The target is a Rieske domain-containing protein from Hymenobacter.

Target sequence: MPRWRALAGLLAFAGTLGLASCDSGSNAVEPQIPLVAFNTPINLTNQEYVALRADNGAAYVTGGVRGLIVVRQNASTYVAFERNCPYRANDTCARVRIDASRLFLRDACCASQFDLLGRPQAGPATRPLRQYTTSLSGSILTITN

Starting binder: KIKEIIKILKKLKEYKFELIENIIDIAKRNKDPKNIRRAIRFAKRIYRLFLRESIRKIRKILQ

A model of the two together, with the target as the first chain:
């Protein structure tokens, strides 16, 4: 008596079409920041890193592709960001700097603005700043990739 | 004492203009109204922080 078959066939068709559509090509044109290996120790007691003695303090450090910005989150936690802006990363001017206010990070090349956690806040960049591994031992902060 | 306070107030004025110039730069490069609204919102947040710090410095000088 019960002849309920029609709905199952429709769902099988939709599932097959979904599998055939691969989305992997939609973001292939965005330039990527190069991957480079490095090991950069810094001594936090050096006067050039005095900004890193306050929470949310930031300093420039040599390393990475186009330099690093290191931000202190607290006494035991530091983050290191790549200065090569993720927006149009191949542009020779794509280089993030610490704003003069020291409250945020910006790329004057594309006008992108980032908070001190490296998150995009304004301008065309939609990806966060590349972040590298940090390790603290005594007063030595080591930044690696 | 007064010289230091005037210096802080001049920095506030100059920084307000810098933030506005940053918004204009974003608007010229990316004419999407969504990005302009984001830039204004962020600039207001940054200025409030900068203003708060400037007032704290002035209060220290006056004590």
């Amino acid at each position: 008596m019960p002849r309920w078959r029609a709905l199952a066939g429709l769902l099988a068709f939709a599932g097959t079409l979904g599998l055939a559509s691969c989305d992997s090509g939609s973001n292939a044109v965005e330039p990527q920041i190069p991957l480079v290996a490095f090991n950069t120790p810094i001594n936090l007691t050096n006067q050039e890193y005095v900004a890193l003695r306050a929470d949310n303090g930031a300093a420039y450090v040599t390393g990475g592709v186009r330099g690093l910005i290191v931000v202190r989150q607290n006494a035991s936690t530091y983050v290191a960001f790549e200065r090569n802006c993720p927006y149009r990363a191949n542009d020779t001017c794509a280089r993030v700097r610490i704003d003069a206010s020291r409250l945020f990070l910006r790329d004057a090349c594309c006008a992108s603005q980032f908070d001190l956690l490296g998150r995009p806040q304004a301008g065309p960049a939609t990806r966060p700043l590349r972040q590298y591994t940090t390790s603290l031992s005594g007063s030595i902060l080591t930044i690696t990739n | 004492k007064i010289k230091e306070i005037i210096k802080i107030l001049k920095k506030l004025k100059e920084y307000k203009f810098e933030l506005i110039e940053n918004i204009i730069d974003i608007a010229k490069r990316n004419k999407d109204p969504k990005n302009i609204r984001r830039a204004i919102r962020f600039a207001k947040r940054i200025y409030r922080l900068f203003l708060r710090e400037s007032i704290r410095k002035i209060r220290k000088i006056l004590q």

Nothing here was measured: every structure and every effect on binding is a computational prediction.

As a variant of the starting design, our first reference, R45S is predicted to be about an equally effective binder. R45, on the binder's second helix, hydrogen bonds to the target's Q121, while the short serine makes no lasting contact. That bond appears dispensable, but with nothing gained, R45 stays.

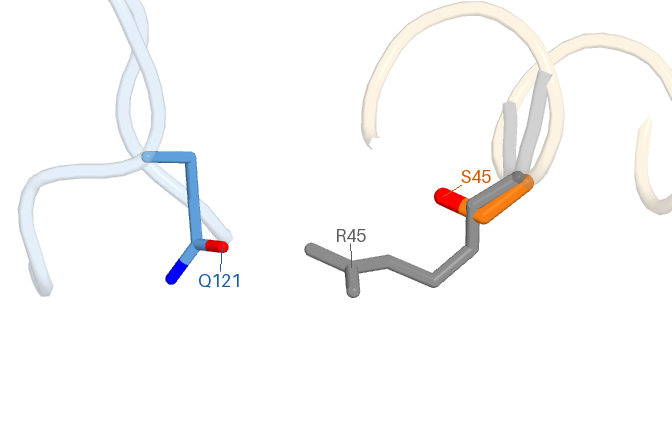
R45S beside target Q121, with the old side chain in gray, the new one in orange and target residues in blue. Only one of the repeated predictions is pictured each time, with dashes for its possible hydrogen bonds; the discussion ignores those that don't recur across predictions.

A39L is expected to make the binder far looser than the reference. A39, also on helix 2, only grazes the target's A122, and with leucine there the model cannot place the binder reliably. The alanine may sit in a gap too narrow for anything much larger than its methyl group.

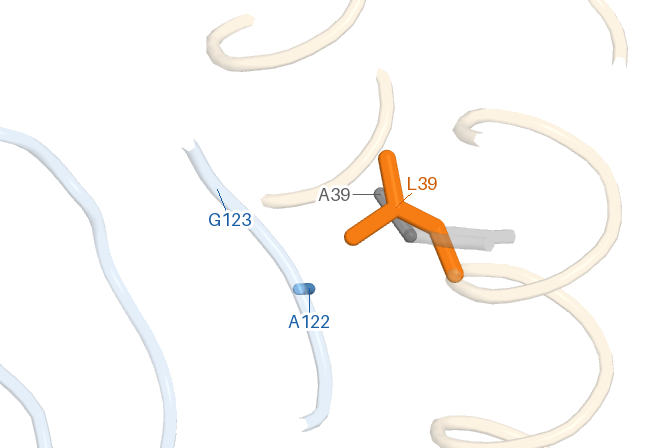
A39L with target residues A122 and G123.

With N22L and I46L together, the variant's predicted grip is looser than before. In the reference, N22 on helix 1 hydrogen bonds to the target's R106, and I46 on helix 2 rests against the target's L103 and F104. The variant has no dependable pose. Leucine's side chain cannot replace the bond to R106, a plausible cost, though this pair alone cannot tell us which swap is responsible.

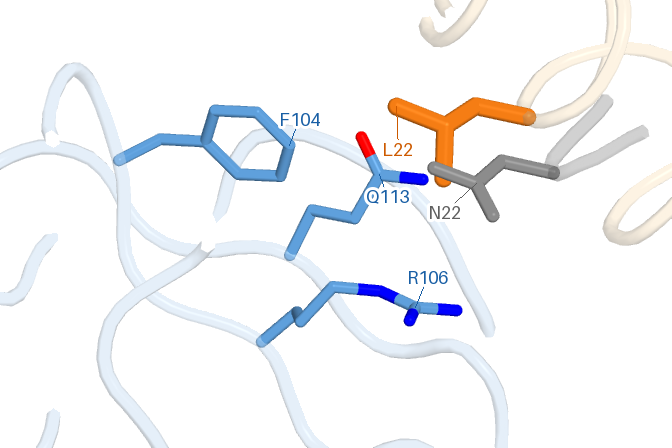
N22L near target residues F104, R106 and Q113.

According to the structural model, I26F decreases binding. I26 on helix 1 nestles against the target's A111 and Q113, and the binder's placement becomes uncertain once it is swapped. Both side chains are hydrophobic, so the trouble is probably the size and shape of the ring.

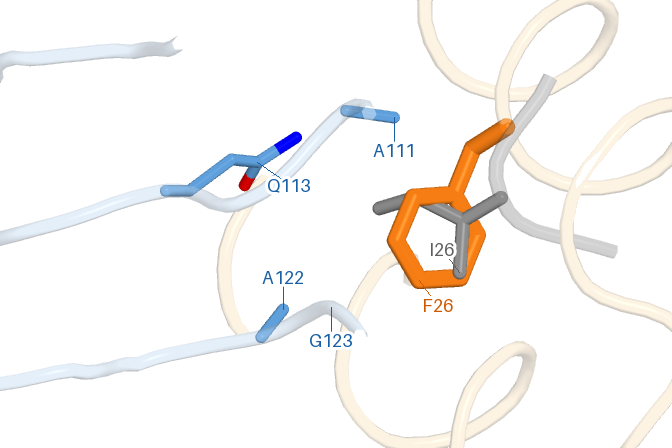
I26F among target residues A111, Q113, A122 and G123.

The variant carrying A39V and F42R is predicted to bind far worse. F42 on helix 2 lies against the target's F104, Q113 and Q121. Arginine replaces that aromatic surface with a flexible, charged chain, while valine adds bulk near the target's A122. No convincing complex emerges, and either swap could be to blame.

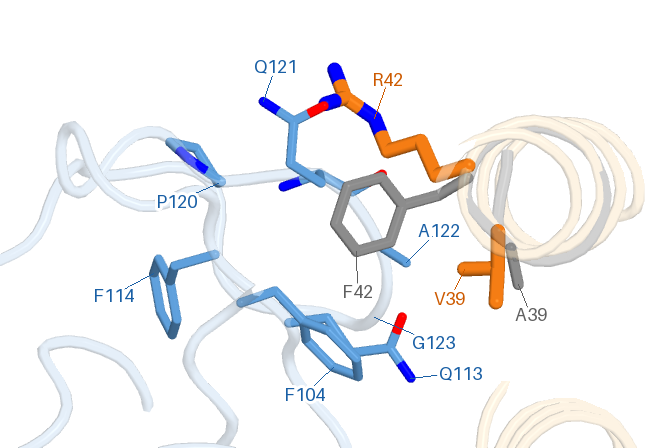
A39V and F42R laid onto the reference pose, near target residues including F104, Q113, Q121 and A122.

The predicted consequence of R45Y with F50E is weakened binding. The reference uses R45 to bond with the target's Q121 and F50, further along helix 2, to cover the target's L103. The variant's contacts cannot be read with confidence. A carboxylate would be a poor partner for leucine, but the tyrosine at 45 may also contribute.

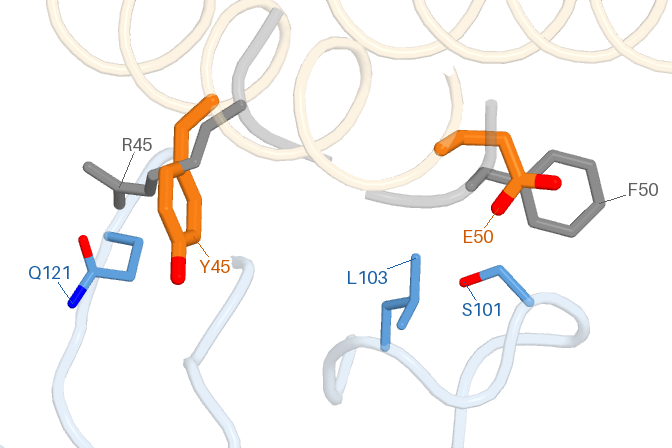
R45Y and F50E with target residues S101, L103 and Q121.

As a variant of the reference, I46K is a much weaker binder in the model, which finds no settled arrangement for it. Isoleucine offers the target's L103 and F104 a matching greasy surface. Lysine would bring a charge to that patch, where shedding its water is presumably costly.

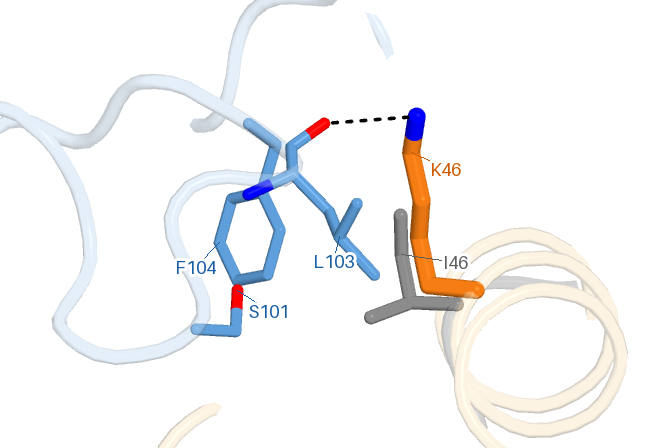
I46K facing target residues S101, L103 and F104.

Y15N is expected to leave the binder neither tighter nor looser. Y15 on helix 1 hydrogen bonds to the target's D99 and S101 and leans on the latter. Asparagine keeps none of this, though binder I26 picks up contact with the target's A122. Either the tyrosine's contacts are worth little or the new packing offsets their loss. The reference is unchanged.

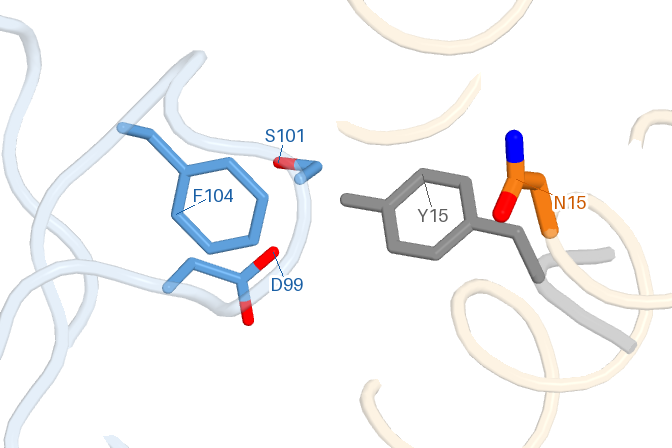
Y15N near target residues D99, S101 and F104.

The A39Q variant's modelled grip is far looser than before. Alanine's light touch on the target's A122 gives way to an unresolved binding mode. Polar glutamine fares as badly as nonpolar leucine, which points to size as the problem.

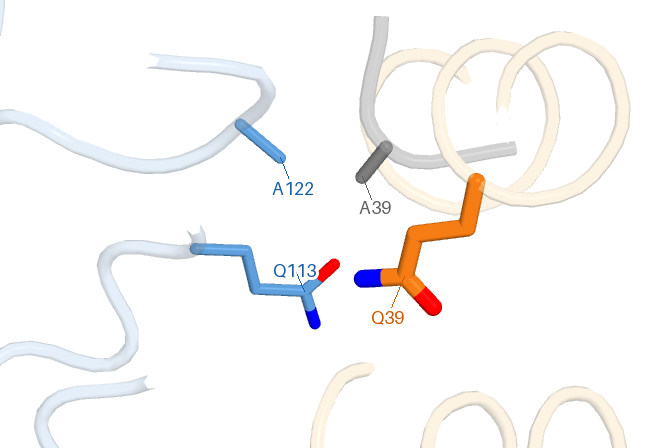
A39Q with target residues Q113 and A122.

According to the structural model, R38S leaves binding essentially unaffected. R38 reaches from helix 2 to hydrogen bond with the backbone of the target's Q121. Serine merely brushes target Q121 and A122, while binder I26 again gains packing against A122. Like R45, this arginine seems replaceable, but it stays in the reference.

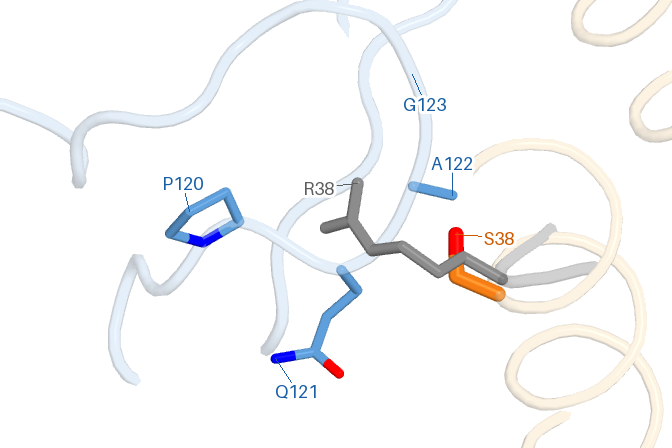
R38S along the target loop from P120 to G123.

The variant combining N35L and A39I is computed to bind far worse. Both helix 2 residues start with only faint contacts, N35 with the target's G123 and A39 with its A122, and the variant cannot be positioned with any certainty. Crowding at 39 would fit the earlier results, although N35L's share is unknown.

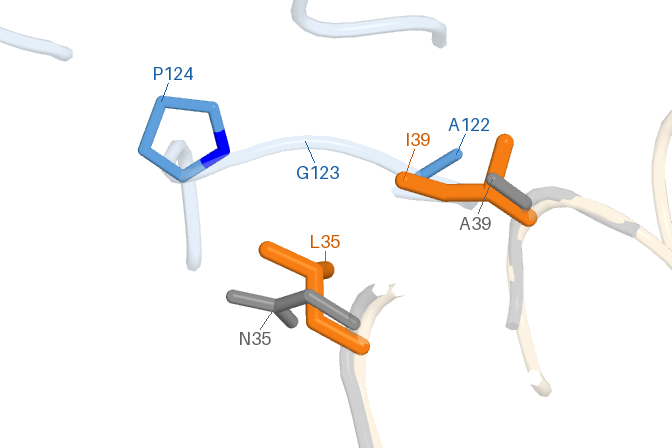
N35L and A39I laid onto the reference pose, beside target residues A122, G123 and P124.

The computed consequence of I46T is weakened binding, with no trustworthy pose to inspect. Threonine is branched like isoleucine but smaller and more polar, so it probably covers the target's L103 and F104 less well.

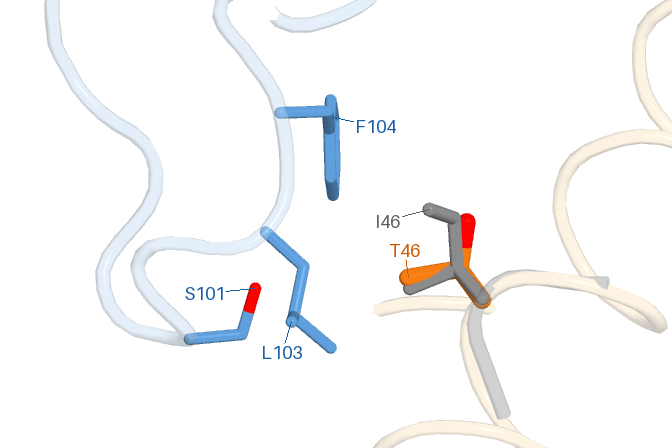
I46T laid onto the reference pose, facing target residues S101, L103 and F104.

As a variant of the reference, I46L is predicted to be a much stronger binder, and it becomes the new reference. Leucine meets the same target residues, L103 and F104, but branches further from the backbone, which may let the helices seat better. Elsewhere, binder Y15 gains packing against target L103 and loses its bond to D99, binder I26 reaches target A122, and binder R38 bonds to the backbone of target P120. The result also suggests that N22L was the liability in the earlier pair.

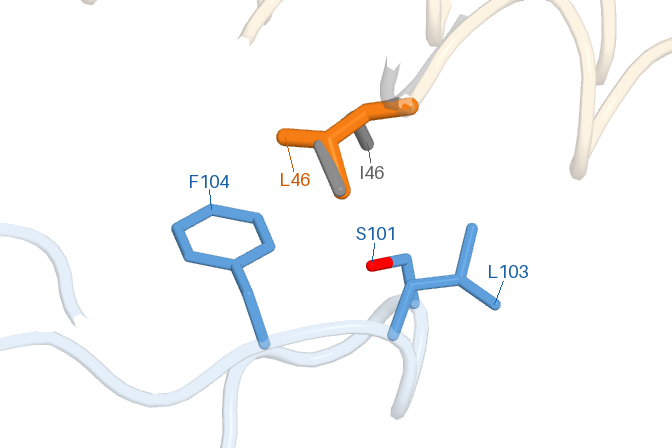
I46L facing target residues S101, L103 and F104.

D25Y is expected to make the binder far looser than this new reference. D25 on helix 1 hardly meets the target's A111, and the variant yields no reliable complex, so the contacts do not explain the drop. The added bulk or the lost negative charge could matter.

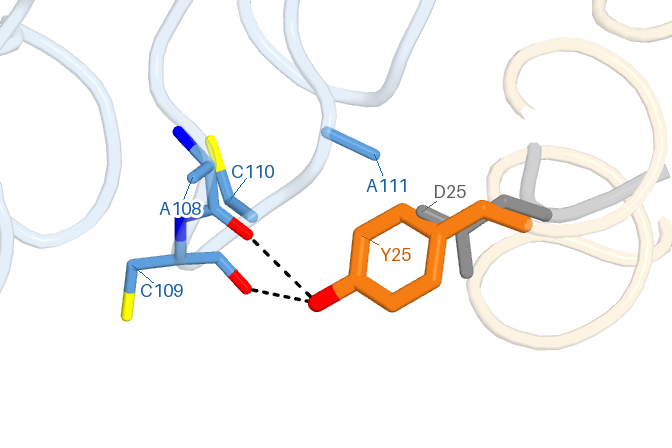
D25Y beside target residues A108 to A111.

With N30H and F50Y, the variant's predicted grip is tighter than before, and both swaps are carried forward. N30, in the loop between the binder's helices, only skims the target's G123 and P124. Histidine lays its ring against that proline and hydrogen bonds to the backbone of target C110. Y50 keeps the packing that F50 has in the reference, against target S101 and L103. The new contacts make histidine the likelier contributor, but the swaps are not tested separately.

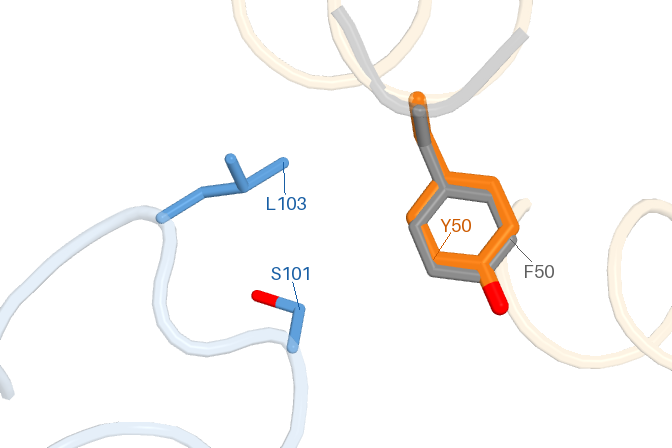
F50Y with target residues S101 and L103.

According to the structural model, I26F with H30N greatly decreases binding. F26 retains isoleucine's contacts with target A122 and G123 and adds A111 and Q113, while N30 gives up histidine's hold on target C110 and P124. Binder N35 now engages target G123, and binder F42 touches target D115. However, binder Y15 lets go of target S101, and binder N22 loses its bond to target R106. The larger ring may wedge helix 1 away just as the loop loses its anchor. Neither swap is kept.

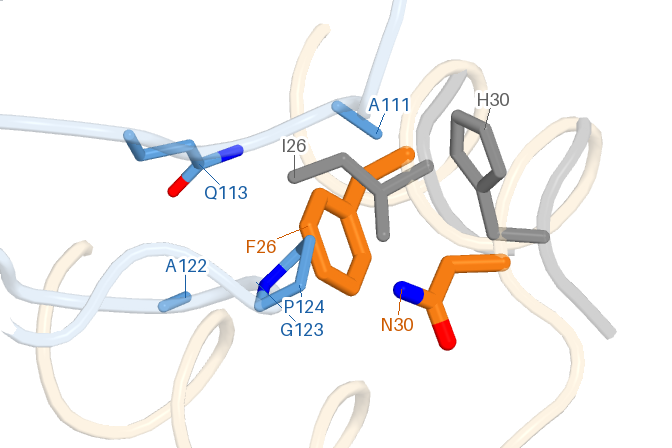
I26F and H30N, with the old binder laid onto the new pose, near target residues A111, Q113, A122, G123 and P124.

The variant with Y15F and K31P is predicted to bind better, and it becomes the reference. Without the hydroxyl, F15 loses the hydrogen bond to target S101, but it still packs against S101 and L103 and now reaches F104, a good match for a nonpolar ring. Neither lysine nor proline at 31 holds on to the target, though proline may stiffen the binder's loop. On helix 1, N22 now packs against target R106 and D25 forms a salt bridge with it, while E18 comes close to the similarly charged target D99. The gain could come from either swap or both.

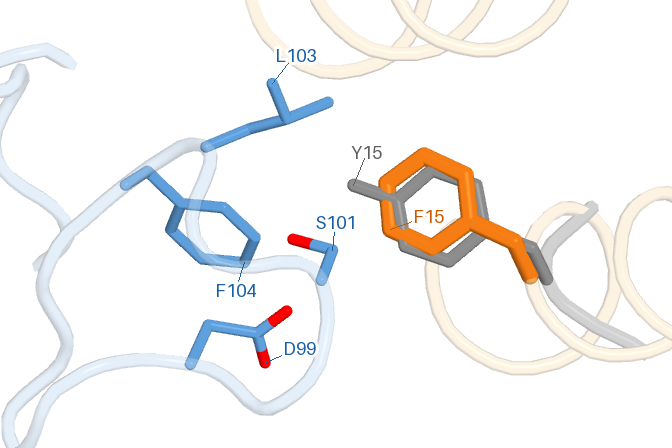
Y15F among target residues D99, S101, L103 and F104.

The expected consequence of R29Y is weakened binding. R29, at the end of helix 1, hydrogen bonds to the backbone of target A108 and C109 and lies against C110. Tyrosine makes no stable contact. Binder N22's packing and D25's salt bridge with target R106 also disappear, as does binder L46's contact with target L103. The arginine's backbone bonds seem to outweigh any repulsion from nearby R106, and R29 stays.

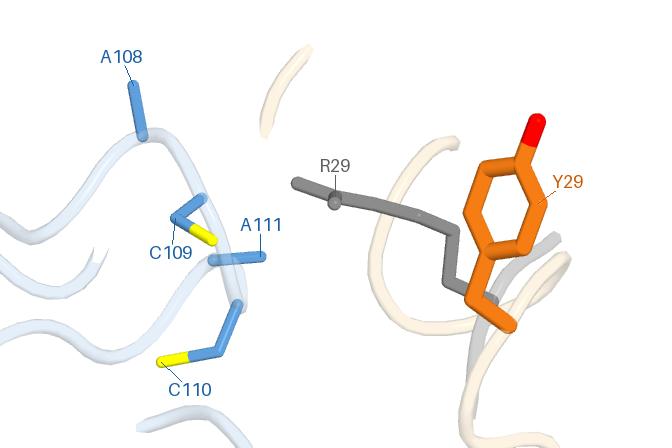
R29Y beside target residues A108 to A111.

The best design overall carries Y15F, N30H, K31P, I46L and F50Y. It has a confidently modelled interface and is predicted to bind far better than the start.

Final binder: KIKEIIKILKKLKEFKFELIENIIDIAKRHPDPKNIRRAIRFAKRLYRLYLRESIRKIRKILQ

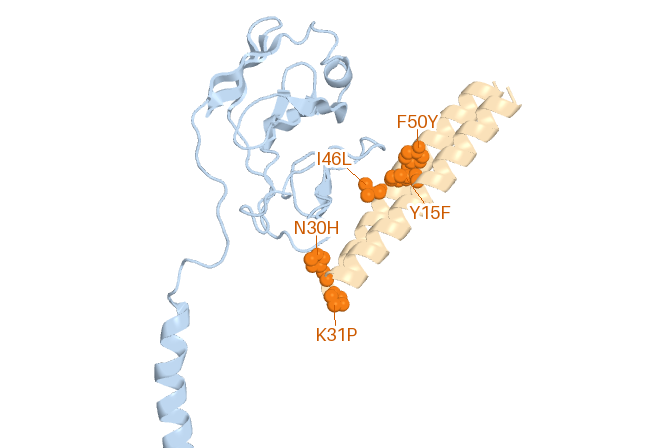
The final complex, with the target in pale blue, the binder in pale orange and side chains that differ from the start as orange spheres.

Against this target, the predictions favor a well-fitted hydrophobic cover for its L103 and F104, supplied by binder F15, F42, L46 and Y50. The clearest preference is at 46, where leucine does much better than isoleucine, and threonine and especially lysine do worse. Around that patch, they favor polar anchors: binder N22 and D25 facing target R106, and binder R29 and H30 bonding to the target backbone from A108 to C110. The evidence for F15, H30, P31 and Y50 comes only from paired swaps.

Near the target's A122, the predictions favor keeping alanine at binder position 39 and isoleucine at 26. Binder R38 and R45 look more forgiving, since each can become serine at little predicted cost. The changes to avoid are extra bulk at 26 or 39, tyrosine at 25 or 29, and charge at 46, and probably also leucine at 22 and charge at 42 or 50.